The target is a bacterial PF12672 family protein.

Target sequence: MSEEQVVRNCAPTLAGLKTGNLFACPYESREDLLDFLRSLNRRLGKKGVRAVPLRIRQDRALIYLYRPARLEKDLSCASCEALLSEFGYNCRGGSRCLTRLARRLKQQEDFPHEIGLFLSYPPEDVKGFLEHRPCKCVGCWKVYENEEAARKTFAKYKACTRVYCRQLASGIDIERLTVAG

Starting minibinder sequence: SFLDEDDDLDQSEAVEKLERRFDRFIRRLRREEGGDEGLSEEDRRRIRRYQSYFRFRTWSASEDARQTRENVLDLLVYDAGLSPRELRLFVNA

Computed backbone of the complex, before any changes:
Amino acid sequence: MSEEQVVRNCAPTLAGLKTGNLFACPYESREDLLDFLRSLNRRLGKKGVRAVPLRIRQDRALIYLYRPARLEKDLSCASCEALLSEFGYNCRGGSRCLTRLARRLKQQEDFPHEIGLFLSYPPEDVKGFLEHRPCKCVGCWKVYENEEAARKTFAKYKACTRVYCRQLASGIDIERLTVAG
Amino acid sequence: SFLDEDDDLDQSEAVEKLERRFDRFIRRLRREEGGDEGLSEEDRRRIRRYQSYFRFRTWSASEDARQTRENVLDLLVYDAGLSPRELRLFVNA
């Protein structure tokens, strides 16, 4: 796993535009993966960013990079609480909800689609997806409501990712790219 | 190749095309794995897993068509366990 992979997959979260990003990453050994994540968390933690492995398989690890303070806020809204309750999330706090999400990823065949609430997807769009409604458009997620606002967000994330990848390639390290918050 | 297809498609168009390909793949997979006695329970669980993972990945697709296709392959192959034969069926569907 490399800083380039982190920036390419997580730029909007590093920039403070989004709560979290999820990506699958190859690794050489479990020990190397955990050492990389520990180092990353030491450097980015003071900026309000944390990275955790939600699931480690033989060839890939599923990594969630997020802002804990934003996740707490996102998951505390009434519509998010209602949706999470439908999936048996009776936990308080983002870390407890993440632990339950990781357990679900490990224990069941189906992918837990409520994970969109951990990725800053609007709850109304997560609900539309879960209800299998026709969407209005697709970008970083399938949009069921506020299409104009979503398209602006997609463009912002795309521009952010391009800038961050260019800056990393020019020699600016990930810590300098990460916005404090 | 699959990764080189339609790099400049609009994201909605790219996802719709990929969904149609995946549906063709699933229909063929069900036909090839099913015998006179139908699909085994293990085969049914495997297919449901592929459908669930694909559905998530196309929902949370990236900003462009190539990245969307890369993300789907990565998730299906390395996390959902798509076999080399199944991968060939999918990319050729």

All structures and outcomes here are computed predictions, and none has been checked by experiment.

## Candidate 1: T58V

The predicted verdict on T58V was greatly improved binding. Threonine and valine alike, in binder helix 2, only grazed target V138 and K142, so their own contacts did not explain the gain. Elsewhere, binder S60 gained a hydrogen bond to target Y121 and binder Y53 settled against target R55, suggesting an indirect effect. This became the running best.

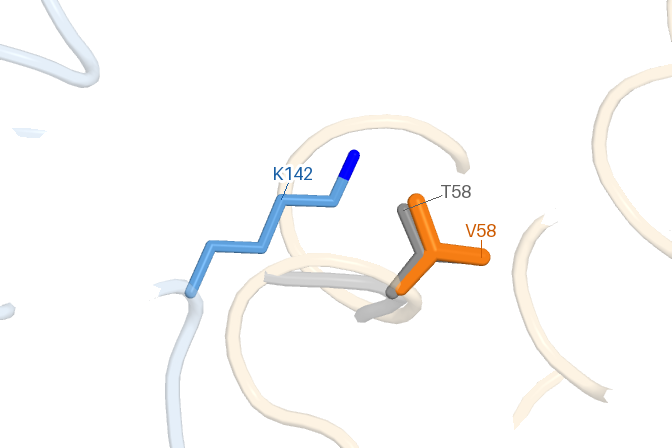
T58V beside target K142, with the old side chain gray, the new one orange and the target blue. These views use one predicted model apiece and draw its polar contacts as dashes; the text counts only contacts that most of the models share.

## Candidate 2: L75H

L75H left the modelled hold on the target looser than that of the running best. In helix 3, leucine had no consistent partner, whereas histidine reached target F111. However, binder Y53 lost its packing against target R55, which may have outweighed the new contact.

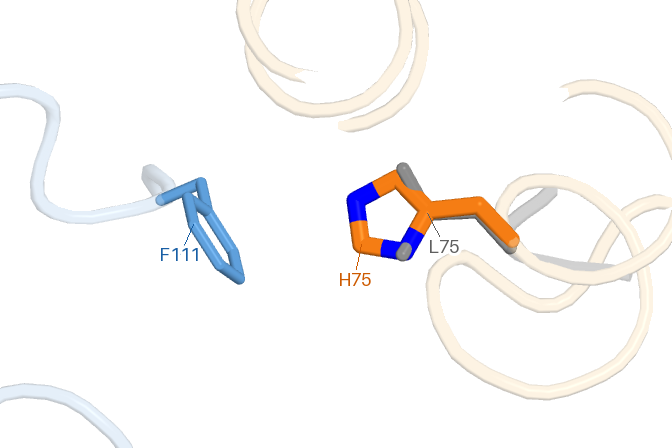
L75H beside target F111.

## Candidate 3: W59F+E63L+L75H

With W59F+E63L+L75H, the binder was predicted to grip better. In helix 2, F59 gave up target G116 but retained tryptophan's contacts with Y121, V126, F129 and K142. Loop residue L63 added target G139 and F154 to glutamate's partners, C140 and K158, plausibly a better setting for a nonpolar side chain. Binder H75 again met target F111. No single substitution could be credited, and all three were carried forward.

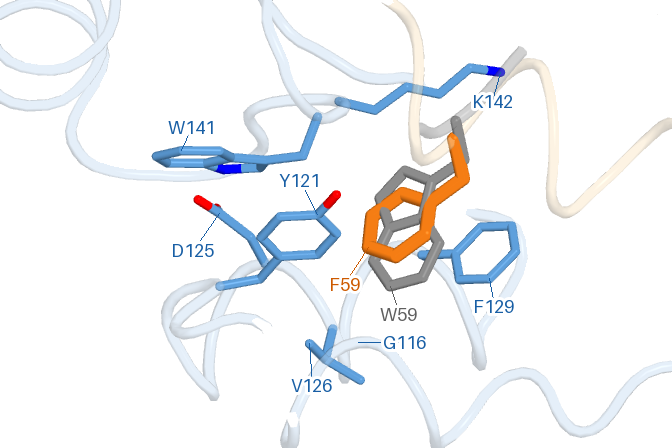
W59F among target Y121, V126, F129 and K142.

## Candidate 4: S12E

The computed effect of S12E on binding was unfavorable. Serine in helix 1 had hydrogen-bonded to the backbone of target V138, while glutamate merely rested against that residue. A larger side chain without a hydroxyl probably could not reproduce the bond.

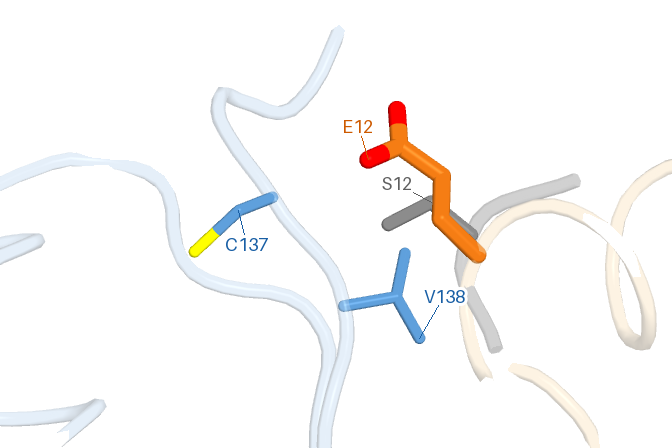
S12E beside target C137 and V138.

## Candidate 5: D74W

The D74W variant was predicted to lose much of its affinity. Tryptophan in helix 3 still lay against target R60, but aspartate's salt bridge to it was gone. Bulk apparently could not replace charge pairing.

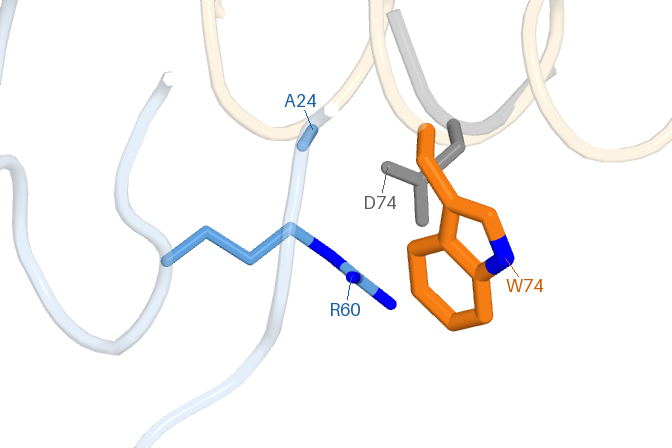
D74W near target A24 and R60.

## Candidate 6: L63I

For L63I, the modelled verdict was essentially unchanged binding. Leucine in the binder loop had touched target G139, C140, F154 and K158, whereas isoleucine kept only K158. The extra packing seemed to matter little, though the running best retained leucine.

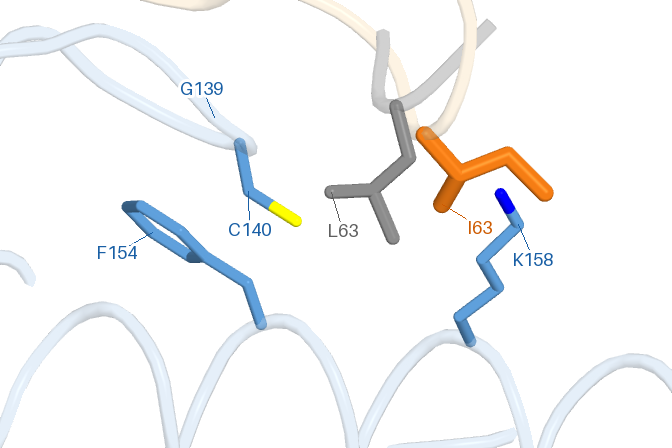
L63I with target G139, C140, F154 and K158.

## Candidate 7: R55I

R55I left the predicted hold far looser. The binder's arginine, in helix 2, had lain against target H113, F129 and H132, hydrogen-bonding to both histidines and the F129 backbone. Isoleucine still touched H113 and F129 but lacked the reach and the donors for those bonds, which probably explained the loss.

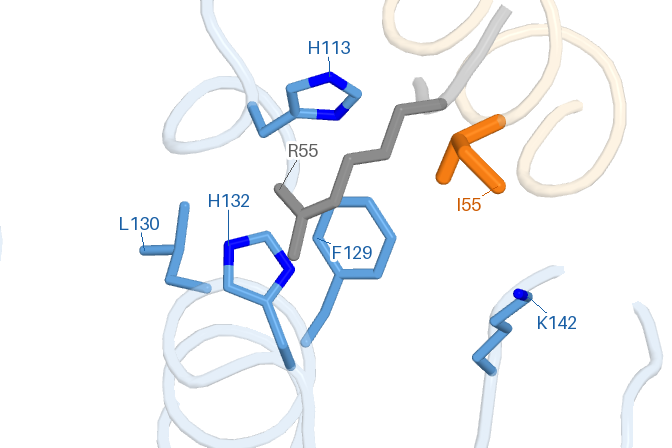
R55I facing target H113, F129 and H132.

## Candidate 8: Q11R+R45L+F56D

With Q11R+R45L+F56D, the computed grip was far worse, and no reliable bound arrangement emerged. Previously, binder Q11 had contacted target V138, binder R45 had skimmed target E109, and binder F56 had nestled against target L22, F111 and I115. A charge in that hydrophobic patch was a plausible cause, although F56D was not tried alone.

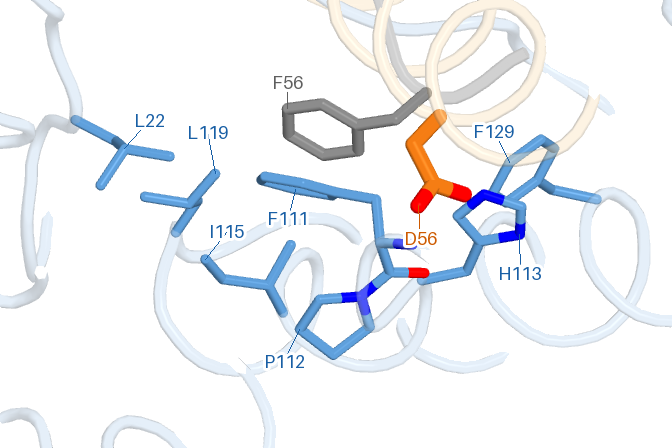
F56D, overlaid on the earlier pose, near target L22, F111 and I115.

## Candidate 9: R55F

R55F was evaluated next, and the prediction was strongly unfavorable, with no dependable placement of the binder. An aromatic ring could not supply arginine's hydrogen bonds to target H113, H132 and the F129 backbone, again suggesting that this site needed polar chemistry.

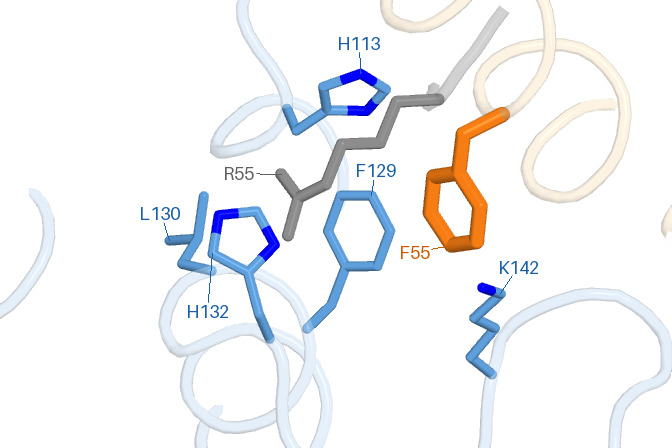
R55F with target H113, F129 and H132.

## Candidate 10: F56I

The F56I variant was expected to roughly keep the affinity of the running best. Isoleucine in helix 2 lost target L22, retained F111 and I115, and added H113 and F129. This patch apparently accepted a hydrophobic side chain without a ring. The substitution was not carried forward.

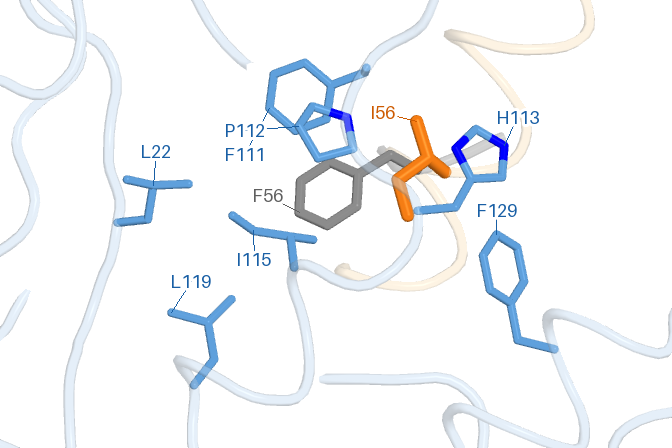
F56I among target L22, F111, H113, I115 and F129.

## Candidate 11: E19W+S52N+R55I

The computed verdict on E19W+S52N+R55I was sharply reduced binding, without a trustworthy complex. Binder E19 had formed a salt bridge with target K142, and binder S52 had hydrogen-bonded to target F111 and H113. Since R55I was already very damaging alone, the other substitutions could not be judged.

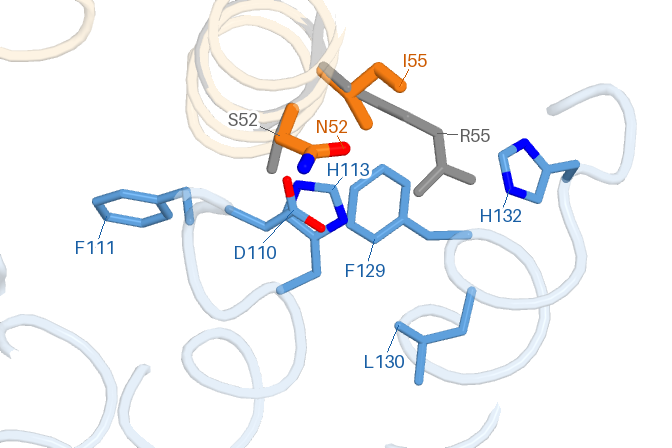
R55I and S52N, overlaid on the earlier pose, near target F111, H113, F129 and H132.

## Candidate 12: D79F

D79F left the modelled hold tighter. Aspartate in helix 3 had formed a salt bridge with the target's own R55. Phenylalanine instead spread across target A24, R55, R57, R60, A61 and L62, all in strands. Their nonpolar side chains and arginine stems probably offered enough packing to outweigh the lost charge pair. This became the running best.

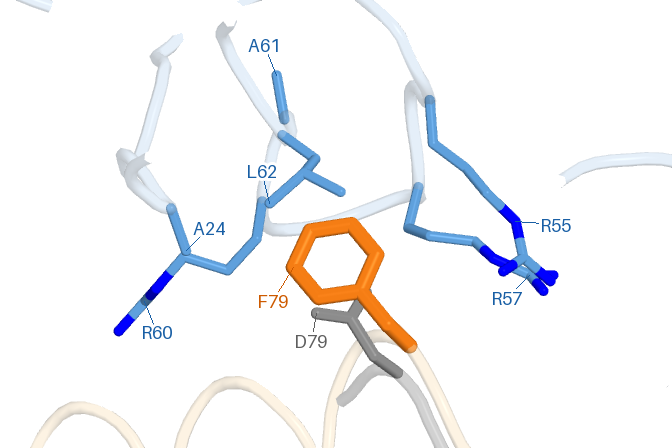
D79F against target A24, R55, R57, R60, A61 and L62.

## Candidate 13: S12M+R55V+Y78D

With S12M+R55V+Y78D, the binder was predicted to grip far worse and could not be placed reliably. The substitutions removed the hydrogen-bonding groups of binder S12 and R55, along with the helix 3 ring that had leaned on target D59 and R60. Any of these losses could have contributed.

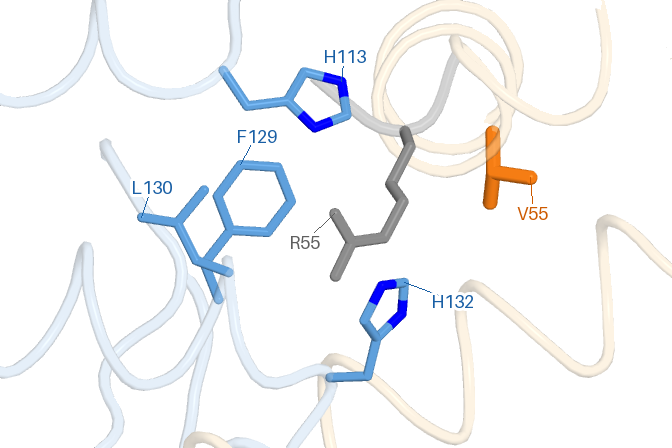
R55V, overlaid on the earlier pose, near target H113, F129 and H132.

## Candidate 14: R55V+F56Y+L63F

The modelled effect of R55V+F56Y+L63F on binding was highly unfavorable. The binder shifted, its V55 only brushed target H113, and its Y56 and F63 found no stable partners. Losing the arginine may have sufficed, so the new aromatic residues could not be blamed individually.

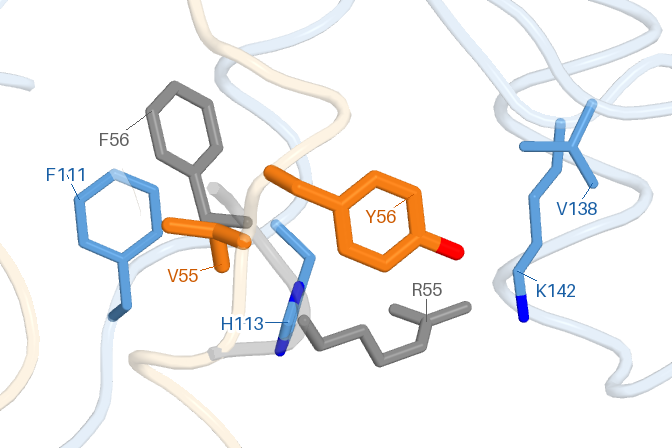
F56Y and R55V near target F111, H113, V138 and K142, with the old binder overlaid on the new pose.

## Candidate 15: A61P

The A61P variant was predicted to lose affinity. Alanine in the binder loop had shared a backbone hydrogen bond with target C140, whereas proline scarcely reached target N21 and C140. Proline lacks an amide hydrogen and restricts the backbone, either of which could have broken that bond.

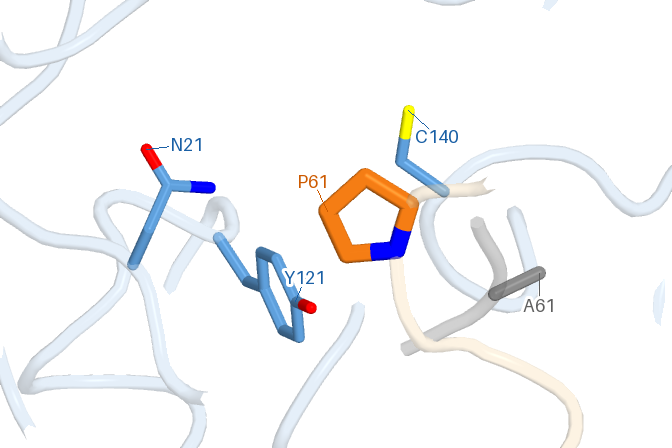
A61P near target N21, Y121 and C140, with the old binder overlaid on the new pose.

## Candidate 16: R55M+A61V+L63F

For R55M+A61V+L63F, the predicted verdict was much weaker binding. The binder moved, and its M55 touched target F129 and K142 without arginine's hydrogen bonds. Binder V61 lost the backbone bond to target C140, while binder F63 lay against target K158, T161 and C165. The new packing apparently did not compensate.

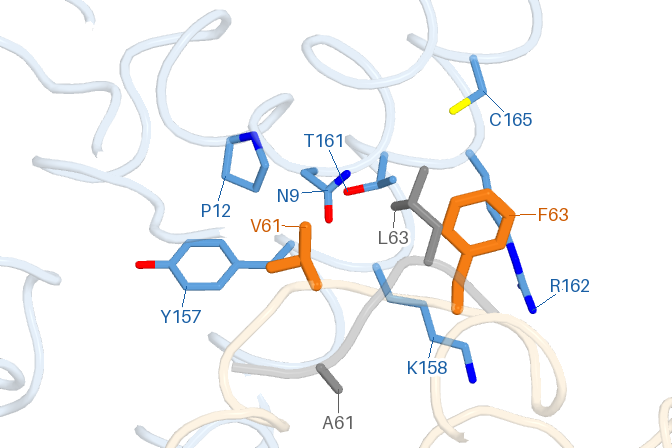
L63F and A61V near target Y157, K158, T161 and C165, with the old binder overlaid on the new pose.

## Candidate 17: R55W

R55W left the computed hold far looser than that of the running best. The binder changed position, and tryptophan retained only packing against target F129. Even a large side chain with a hydrogen-bond donor seemed unable to match arginine's geometry.

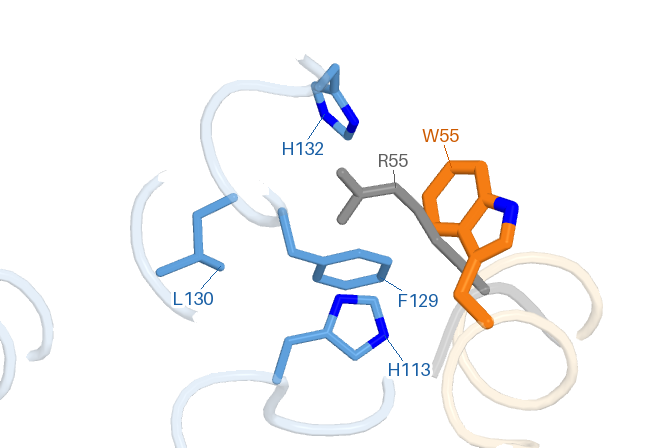
R55W with target H113, F129 and H132.

## The resulting design

The overall best was candidate 12, carrying T58V+W59F+E63L+L75H+D79F, and it was predicted to bind far better than the starting design.

Final sequence: SFLDEDDDLDQSEAVEKLERRFDRFIRRLRREEGGDEGLSEEDRRRIRRYQSYFRFRVFSASLDARQTRENVLDHLVYFAGLSPRELRLFVNA

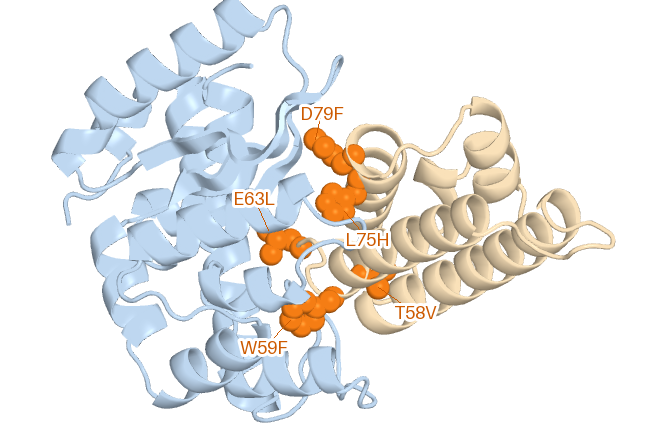
The final complex, with the target pale blue, the binder pale orange and the substituted side chains as orange spheres.

## What the predictions favored

Most consistently, the predictions favored arginine at binder position 55, hydrogen-bonded to target H113, H132 and the F129 backbone. Every replacement tried, alone or in combination, fared far worse. They also favored serine at binder position 12 for the target V138 backbone, aspartate at 74 opposite target R60, and alanine at 61 for backbone pairing with target C140.

Around these polar anchors, the preferred side chains were hydrophobic. Binder position 56 accepted phenylalanine or isoleucine against target F111 and I115, position 79 benefited from phenylalanine on the target's strands, and valine at 58 helped greatly despite little direct contact. Binder F59, L63 and H75 were supported only as a group, with isoleucine tolerated at 63 and L75H unfavorable alone.

The predictions argued against trading the binder's polar anchors for bulk, placing glutamate at 12 or proline at 61, and, less certainly, introducing a charge at 56.